# Side chains at a minibinder's interface with an Ancylostoma phosphatase

The target was a sugar phosphate phosphatase from Ancylostoma, possibly a single domain of it: MKSFAPELYRELTEASIIIFKGDLNYRKLVGDREWPYETPFKTALCGFLPAPVLAVRTLKAETVAGLPEDVAERMRNEPDRKWMITGDYGVAQLAF

The starting minibinder was: GRPIISIDPDDSDFKIKTKPLTSSKILSKILKFRKGPTATIFLEIEKIPGTKNYTAKILKINN

A model of the two together, with the target as the first chain:
């Protein structure tokens, strides 16, 4: 997880909620690594939870966690993984 | 009050952007359906024809 300056981290802990928007920010949020799609979202945060976190993004890259098993299987089985190109799907994920 | 902090796509350094609490369709929906410490809403995203706007349709909720 990316390191924050003490002042910035303290401000994050004071938030009622932190909203991460976009595919790139999501990738950084989950440690810039490839997770099995079914990995619990909170696990993928690797302990980063200074306040409630909401992540919202389109699915345009392989990096995603917290998908239900049936959704994960569907996404793995889509021919040529076209969802990464079309941007037809997204997620909104909350952790406390 | 306690701020909502947003990290937008054009922020390379995770800058803090504080604003008064405002309603958000996505936040309202995920809070409405949340049952435990985590929730995932899987969405279908579709462009509204003839506009620059999009709709997000809920396909699945994992609590």
């Amino acid at each position: 997880m990316k390191s924050f300056a003490p002042e910035l981290y303290r401000e994050l802990t004071e938030a009622s909620i932190i909203i991460f928007k976009g595919d790139l920010n999501y990738r950084k949020l989950v440690g810039d690594r490839e997770w099995p799609y079914e990995t619990p979202f909170k696990t993928a945060l690797c302990g980063f939870l200074p306040a409630p976190v909401l992540a919202v993004r389109t699915l345009k890259a392989e990096t995603v966690a917290g998908l239900p098993e049936d959704v994960a299987e569907r996404m793995r089985n889509e021919p040529d993984r076209k969802w990464m190109i079309t941007g037809d799907y997204g997620v909104a994920q909350l952790a406390f | 009050g306690r701020p909502i902090i947003s990290i937008d796509p054009d922020d390379s350094d995770f800058k803090i952007k504080t604003k008064p609490l405002t309603s958000s369709k996505i936040l309202s929906k995920i809070l409405k359906f949340r049952k435990g410490p985590t929730a995932t809403i899987f969405l279908e995203i579709e462009k509204i024809p003839g506009t620059k706007n999009y709709t997000a349709k809920i396909l699945k909720i994992n609590n």

The site centred on two target strands. The binder's first strand paired with the target backbone from Ile17 to Lys21, while its second strand and the preceding loop followed the target from Asp88 to Phe96. The binder's helices added side-chain contacts, and its third strand lay against target Pro68, Asp70 and Val71.

All structures and binding effects here were computed predictions, not measurements. Each candidate was built from the best design so far, and its substitutions were carried forward only where stated.

## The paired strands and their neighbours

The first candidate, I45F, altered the binder's second strand. Ile45 had rested against target Thr58 and Tyr89, with a backbone hydrogen bond to Asp88. The prediction was that I45F was likely an improvement, and it was kept. Phe45 retained those contacts and also packed against target Asp88 and Gly90, suggesting that a flat ring covered this patch more fully than a branched side chain.

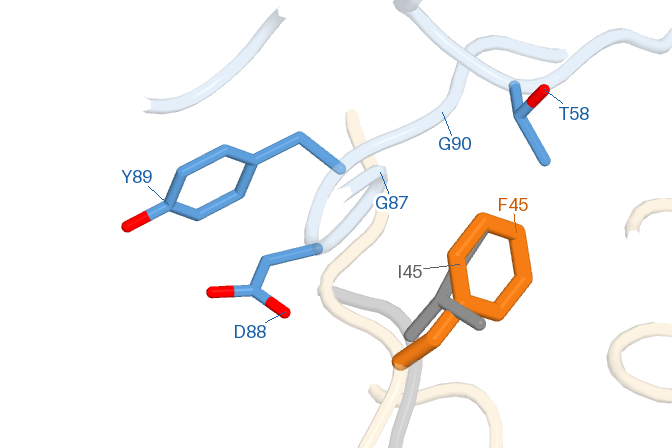
I45F beside target Thr58, Asp88, Tyr89 and Gly90, with the old side chain gray, the new one orange and target residues blue. The close-ups each come from a single predicted structure, whose polar contacts are dashed; the description keeps to bonds found in a majority of the models.

R2K/R34K/P37E changed three binder loop residues. Arg2 had contacted target Ala15 and Ser16, Arg34 had leaned on target Phe96, and Pro37 had paired with that residue's backbone. Against the best design so far, this variant was predicted to bind far more weakly. It could not be placed reliably on the target, so no contacts were available to explain the loss.

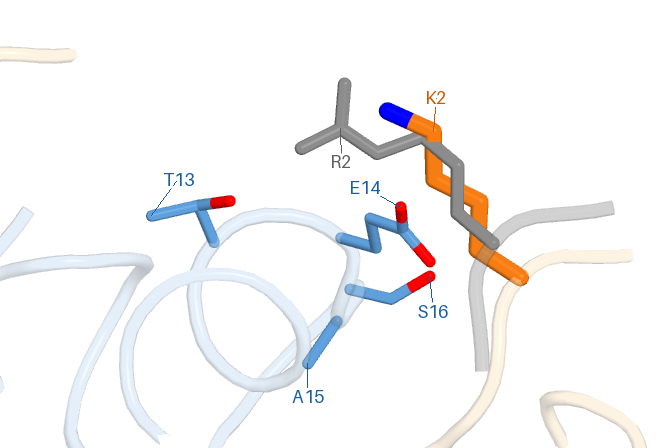
R2K near target Thr13, Glu14, Ala15 and Ser16.

F14E/R34K/N62Y spanned the binder. Phe14, in the first helix, had touched target Lys21, Gly22, Val56 and Arg57; Arg34 had met target Phe96; and Asn62, in the third strand, had met target Pro68. In silico, affinity improved over the best design so far, and all three substitutions were retained. Tyr62 reached beyond target Pro68 to Asp70 and Val71, hydrogen-bonding to Asp70. Lys34 stayed against target Phe96, while Glu14 found no consistent partner. Tyrosine's longer reach may have helped, but its effect was not isolated.

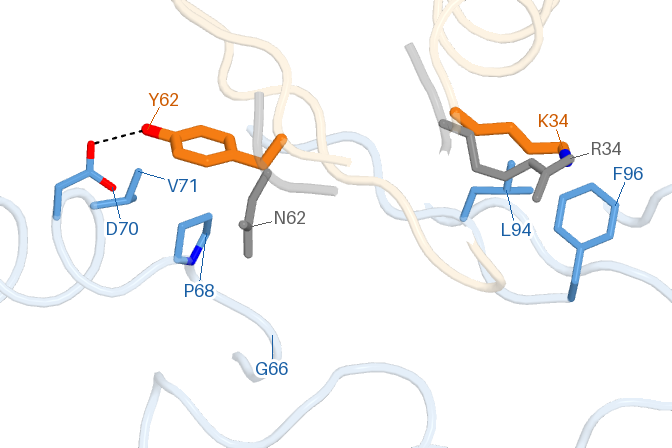
N62Y and R34K with target Pro68, Asp70, Val71, Leu94 and Phe96.

## The binder's loops and third strand

P9L lay in the loop after the first strand, where Pro9 had packed against target Lys21. The variant's affinity was estimated to be close to that of the best design so far. Leu9 only grazed target Asn25, so the larger hydrophobic side chain apparently found little to cover, and proline was kept.

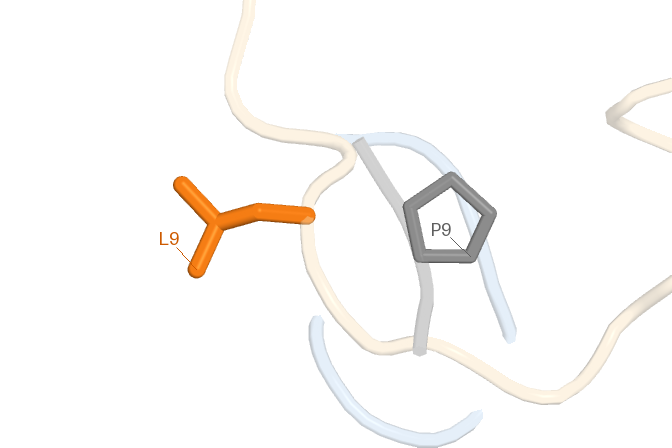
P9L, with the old binder laid onto the new pose and no target residue near enough to draw.

Next door, D10Y replaced an aspartate that had only brushed target Leu24. With this substitution, modelled binding held steady. Tyr10 did settle against target Leu24, but a new contact need not bring a net gain, perhaps because holding a loop side chain still has a cost of its own.

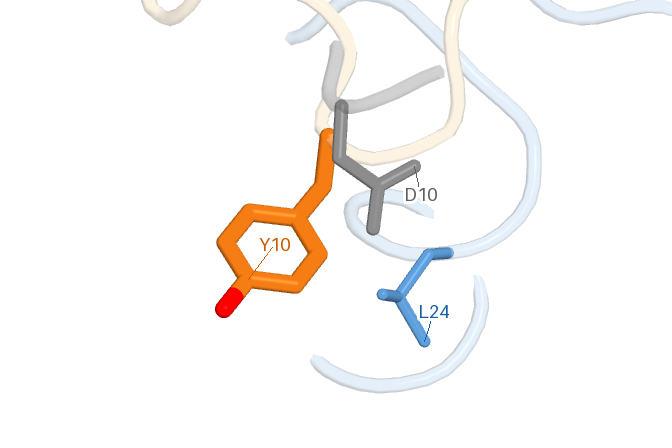
D10Y beside target Leu24.

P9F/S23A/P37E/Y62F combined loop and strand changes. Pro9 had touched target Lys21, Ser23 had skimmed target Ile19 and Lys21, and Pro37 had paired with target Phe96. Tyr62 had covered target Pro68, Asp70 and Val71. The computed effect on binding was unfavorable. Phe62 kept only target Pro68, and binder Asp8 lost its salt bridge to target Lys21. Phe9 made a backbone hydrogen bond to target Asn25, while Ala23 and Glu37 behaved like their predecessors. The lost polar contacts may have mattered, though no single substitution could be blamed.

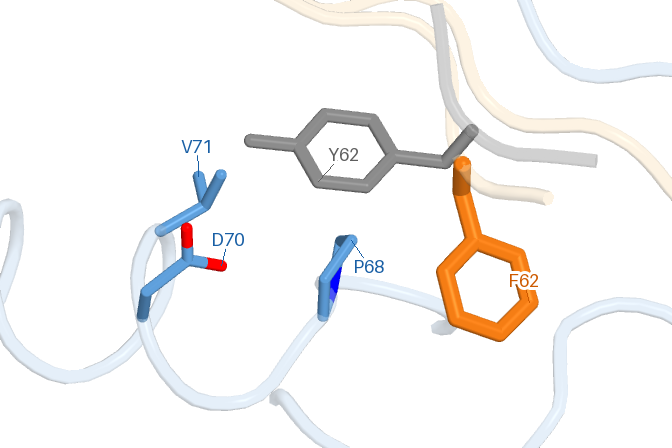
Y62F with target Pro68, Asp70 and Val71.

R2Y sat near the binder's amino terminus, where Arg2 had hydrogen-bonded to target Thr13, Glu14 and Ser16. By prediction, R2Y was likely a wash. Tyr2 made only glancing contact with target Glu14, Ala15 and Ser16. The arginine's bonds therefore seemed to add little, as is common where water competes for the same partners.

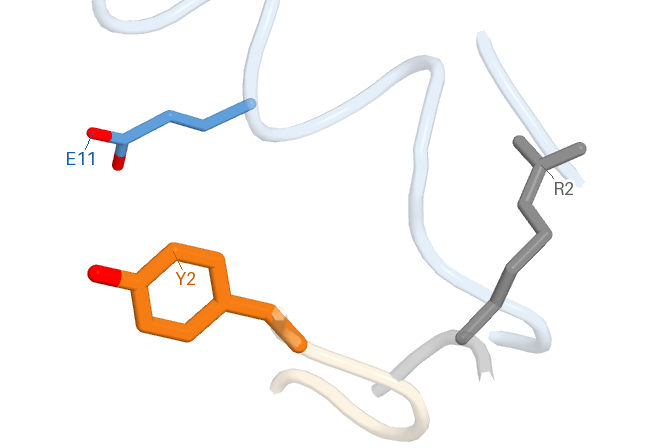
R2Y near target Glu11, with the old binder laid onto the new pose.

## Around target Thr58 and Lys21

I41M/E44D/F45N reworked the second strand. Ile41 had paired with target Ala92, Glu44 had lain against target Tyr89, and Phe45 had covered target Thr58, Tyr89 and Gly90. Compared with the best design so far, the variant was expected to bind far more weakly. Met41 added packing against target Ala92, but Asp44 merely grazed target Asp88. Asn45 hydrogen-bonded to the backbone of target Gly87 and Tyr89 while giving up the ring's contacts. Since strand pairing survived, lost packing around target Tyr89 was a plausible cause.

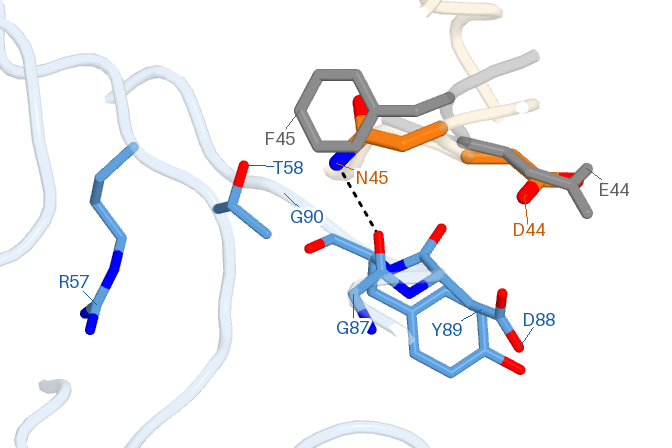
F45N and E44D with target Thr58, Gly87, Asp88, Tyr89 and Gly90.

F45Y added a hydroxyl to the ring lying on target Thr58, Tyr89 and Gly90. In silico, affinity rose above that of the best design so far, and Tyr45 was carried forward. It preserved the ring contacts and backbone pairing, and also packed against target Asp88. The contacts changed too little to explain the gain firmly, although a polar tip might suit this partly polar patch.

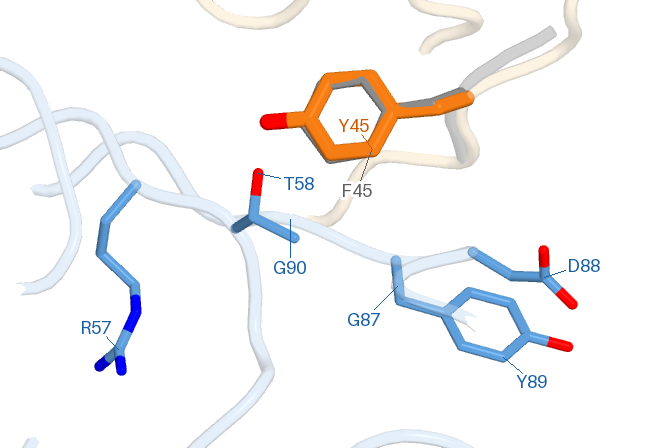
F45Y with target Arg57, Thr58, Asp88, Tyr89 and Gly90.

I7G/E14M/K17Y/L21Y involved the first strand and helix. Ile7 had paired with target Ile19 and Lys21 and packed against Phe20. Binder Glu14 by now had a hydrogen bond to target Thr58 and a salt bridge to Lys60. Lys17 had bonded to the backbone of target Gly87, and Leu21 had touched target Val56. Affinity was estimated to be far lower than that of the best design so far. The binder shifted: Gly7 lost its strand pairing, Met14 moved to target Phe4, Ile18 and Phe20, Tyr17 paired with target Ser16 and Ile17, and Tyr21 had no stable partner. Flexible glycine may have loosened the strand while the helix lost its polar anchors.

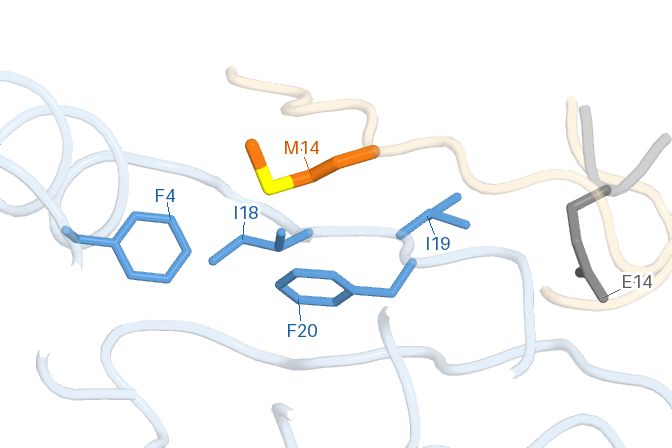
E14M with target Phe4, Ile18, Ile19 and Phe20, the old binder laid onto the new pose.

D8L replaced the loop aspartate that had formed a salt bridge with target Lys21 and a backbone hydrogen bond to Asn25. When it was tried, modelled binding dropped. Leu8 kept the backbone bond but could not pair with the lysine's positive charge, which probably accounted for the decline.

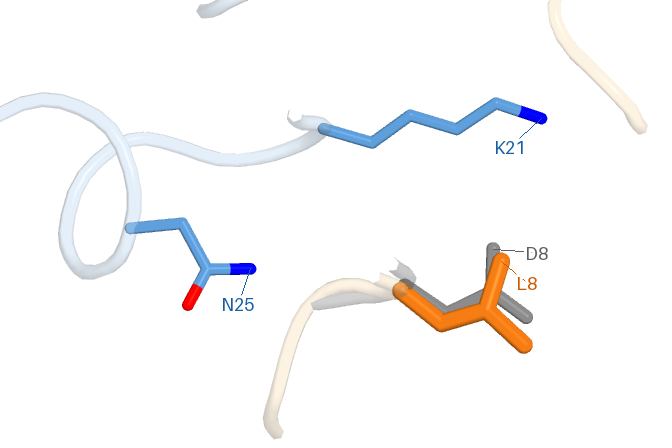
D8L beside target Lys21 and Asn25.

## Along the target's terminal strand and across the site

L43Q altered the second strand where Leu43 had paired with target Gly90 and packed against both Gly90 and Val91. Its predicted effect on binding was unfavorable. Gln43 held on to target Gly90 but lost Val91. A polar amide was presumably a poorer neighbour for valine than leucine's hydrocarbon branch.

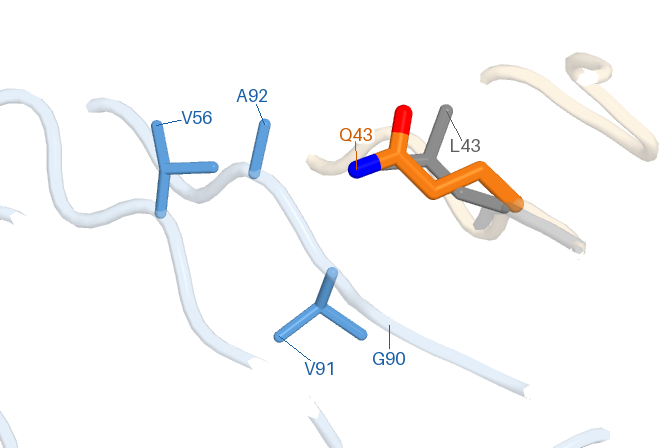
L43Q with target Val56, Gly90, Val91 and Ala92.

S6F/P37E/A39V/Y62E reached all three binder strands. Ser6 had hydrogen-bonded to target Lys21, Pro37 and Ala39 had paired with target Phe96 and Leu94, and Tyr62 had contacted target Pro68, Asp70 and Val71. The set was predicted to be a large improvement and was kept whole. Phe6 lay against target Ile19 and Lys21, Glu37 added contact with target Lys42, and Val39 preserved the backbone pairing. Glu62 touched only target Pro68, so the tyrosine's hydrogen bond was evidently dispensable here. Added hydrophobic cover, an acid near a lysine and valine's preference for strands could each have contributed.

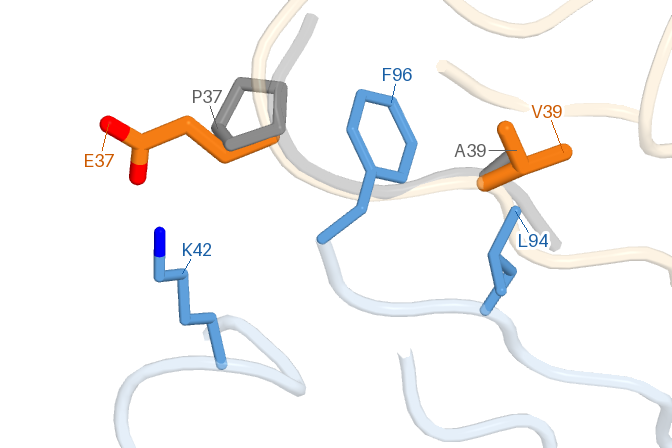
P37E and A39V with target Lys42, Leu94 and Phe96.

In T22W/K34L/E37Q, helical Thr22 had touched target Val56, Lys34 had rested on target Leu94 and Phe96, and Glu37 had engaged target Lys42 and Phe96. Set against the best design so far, this variant was computed to bind far more weakly. Trp22 packed against target Ile19 and Lys21 instead, while Leu34 and Gln37 scarcely reached target Leu94 and Phe96. The bulky tryptophan may have fitted poorly, or the loop may have lost its hold on the target's tail.

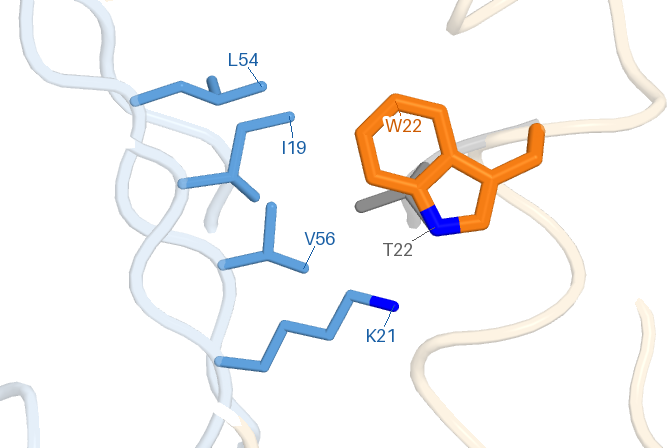
T22W with target Ile19, Lys21, Leu54 and Val56.

E37Q/V39F/Y45D ran along the second strand. Glu37 had contacted target Lys42 and Phe96, and Val39 had paired with target Leu94. Tyr45 had covered its usual patch, by now also hydrogen-bonding to target Thr58. In silico, affinity fell far below that of the best design so far. No dependable pose emerged. Replacing a ring with a short acid beside target Asp88 was a reasonable suspect, but was never tested alone.

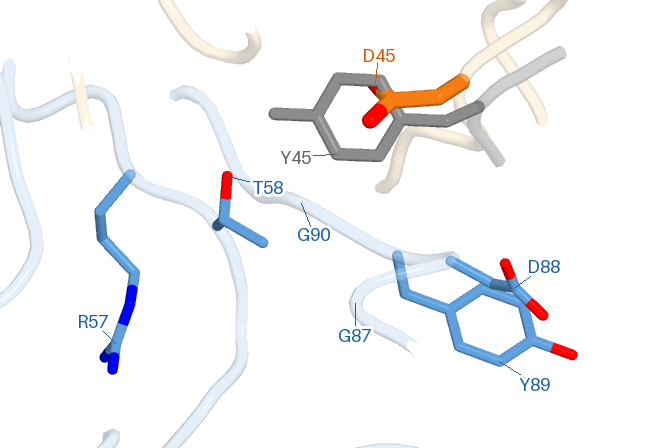
Y45D near target Arg57, Thr58, Asp88 and Tyr89.

In E14L/L21I/K34W/F42T, binder Glu14 had bonded to target Asp23, Thr58 and Lys60. Leu21 had touched target Val56 and Arg57, Lys34 had met target Leu94 and Phe96, and Phe42 had nestled among target Leu59, Val71, Met75 and Tyr89. Estimated affinity was far lower than that of the best design so far. The binder's placement was too uncertain to interpret, though removing a polar anchor and a well-packed ring together could have been costly.

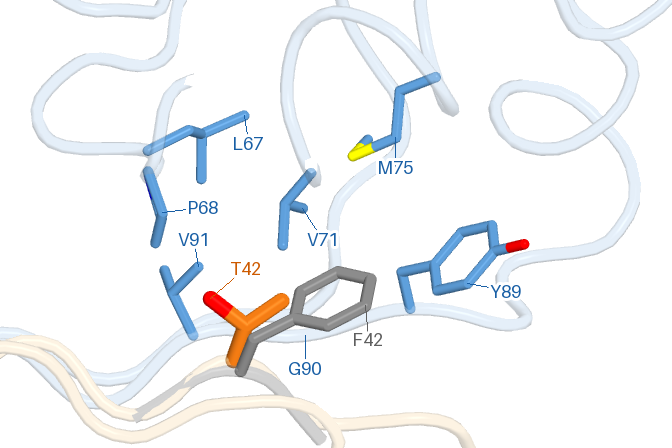
F42T near target Pro68, Val71, Met75 and Tyr89.

## The whole interface

The best design overall came from the S6F/P37E/A39V/Y62E candidate. It differed from the start by S6F/F14E/R34K/P37E/A39V/I45Y/N62E and was predicted to bind far better, with a confidently modelled interface.

Its sequence was: GRPIIFIDPDDSDEKIKTKPLTSSKILSKILKFKKGETVTIFLEYEKIPGTKNYTAKILKIEN

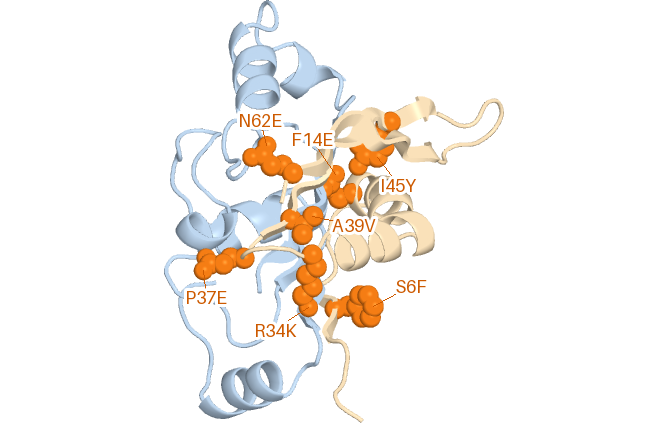
The final complex, with the target pale blue, the binder pale orange and side chains that differ from the start as orange spheres.

The predictions favored a binder that paired with both target strands, through binder positions 5 and 7 on one side and 37, 39, 41, 43 and 45 on the other. Single substitutions gave the clearest preferences: an aromatic ring at 45, with tyrosine the best tried; hydrophobic leucine over glutamine at 43; and aspartate over leucine at 8, although its salt bridge was absent from the final model.

Grouped substitutions gave more tentative support to binder Phe6 over target Ile19, Phe42 in the hydrophobic patch by target Met75, Val39 in the strand, and glutamates at 14 and 37 near target Lys60 and Lys42. Single changes at binder positions 2, 9 and 10 made little predicted difference. The changes to avoid, judging from the combinations predicted to fare worst, were glycine in the first strand, small polar residues in place of the rings at 42 and 45, and disruption of the loop's pairing with target Phe96.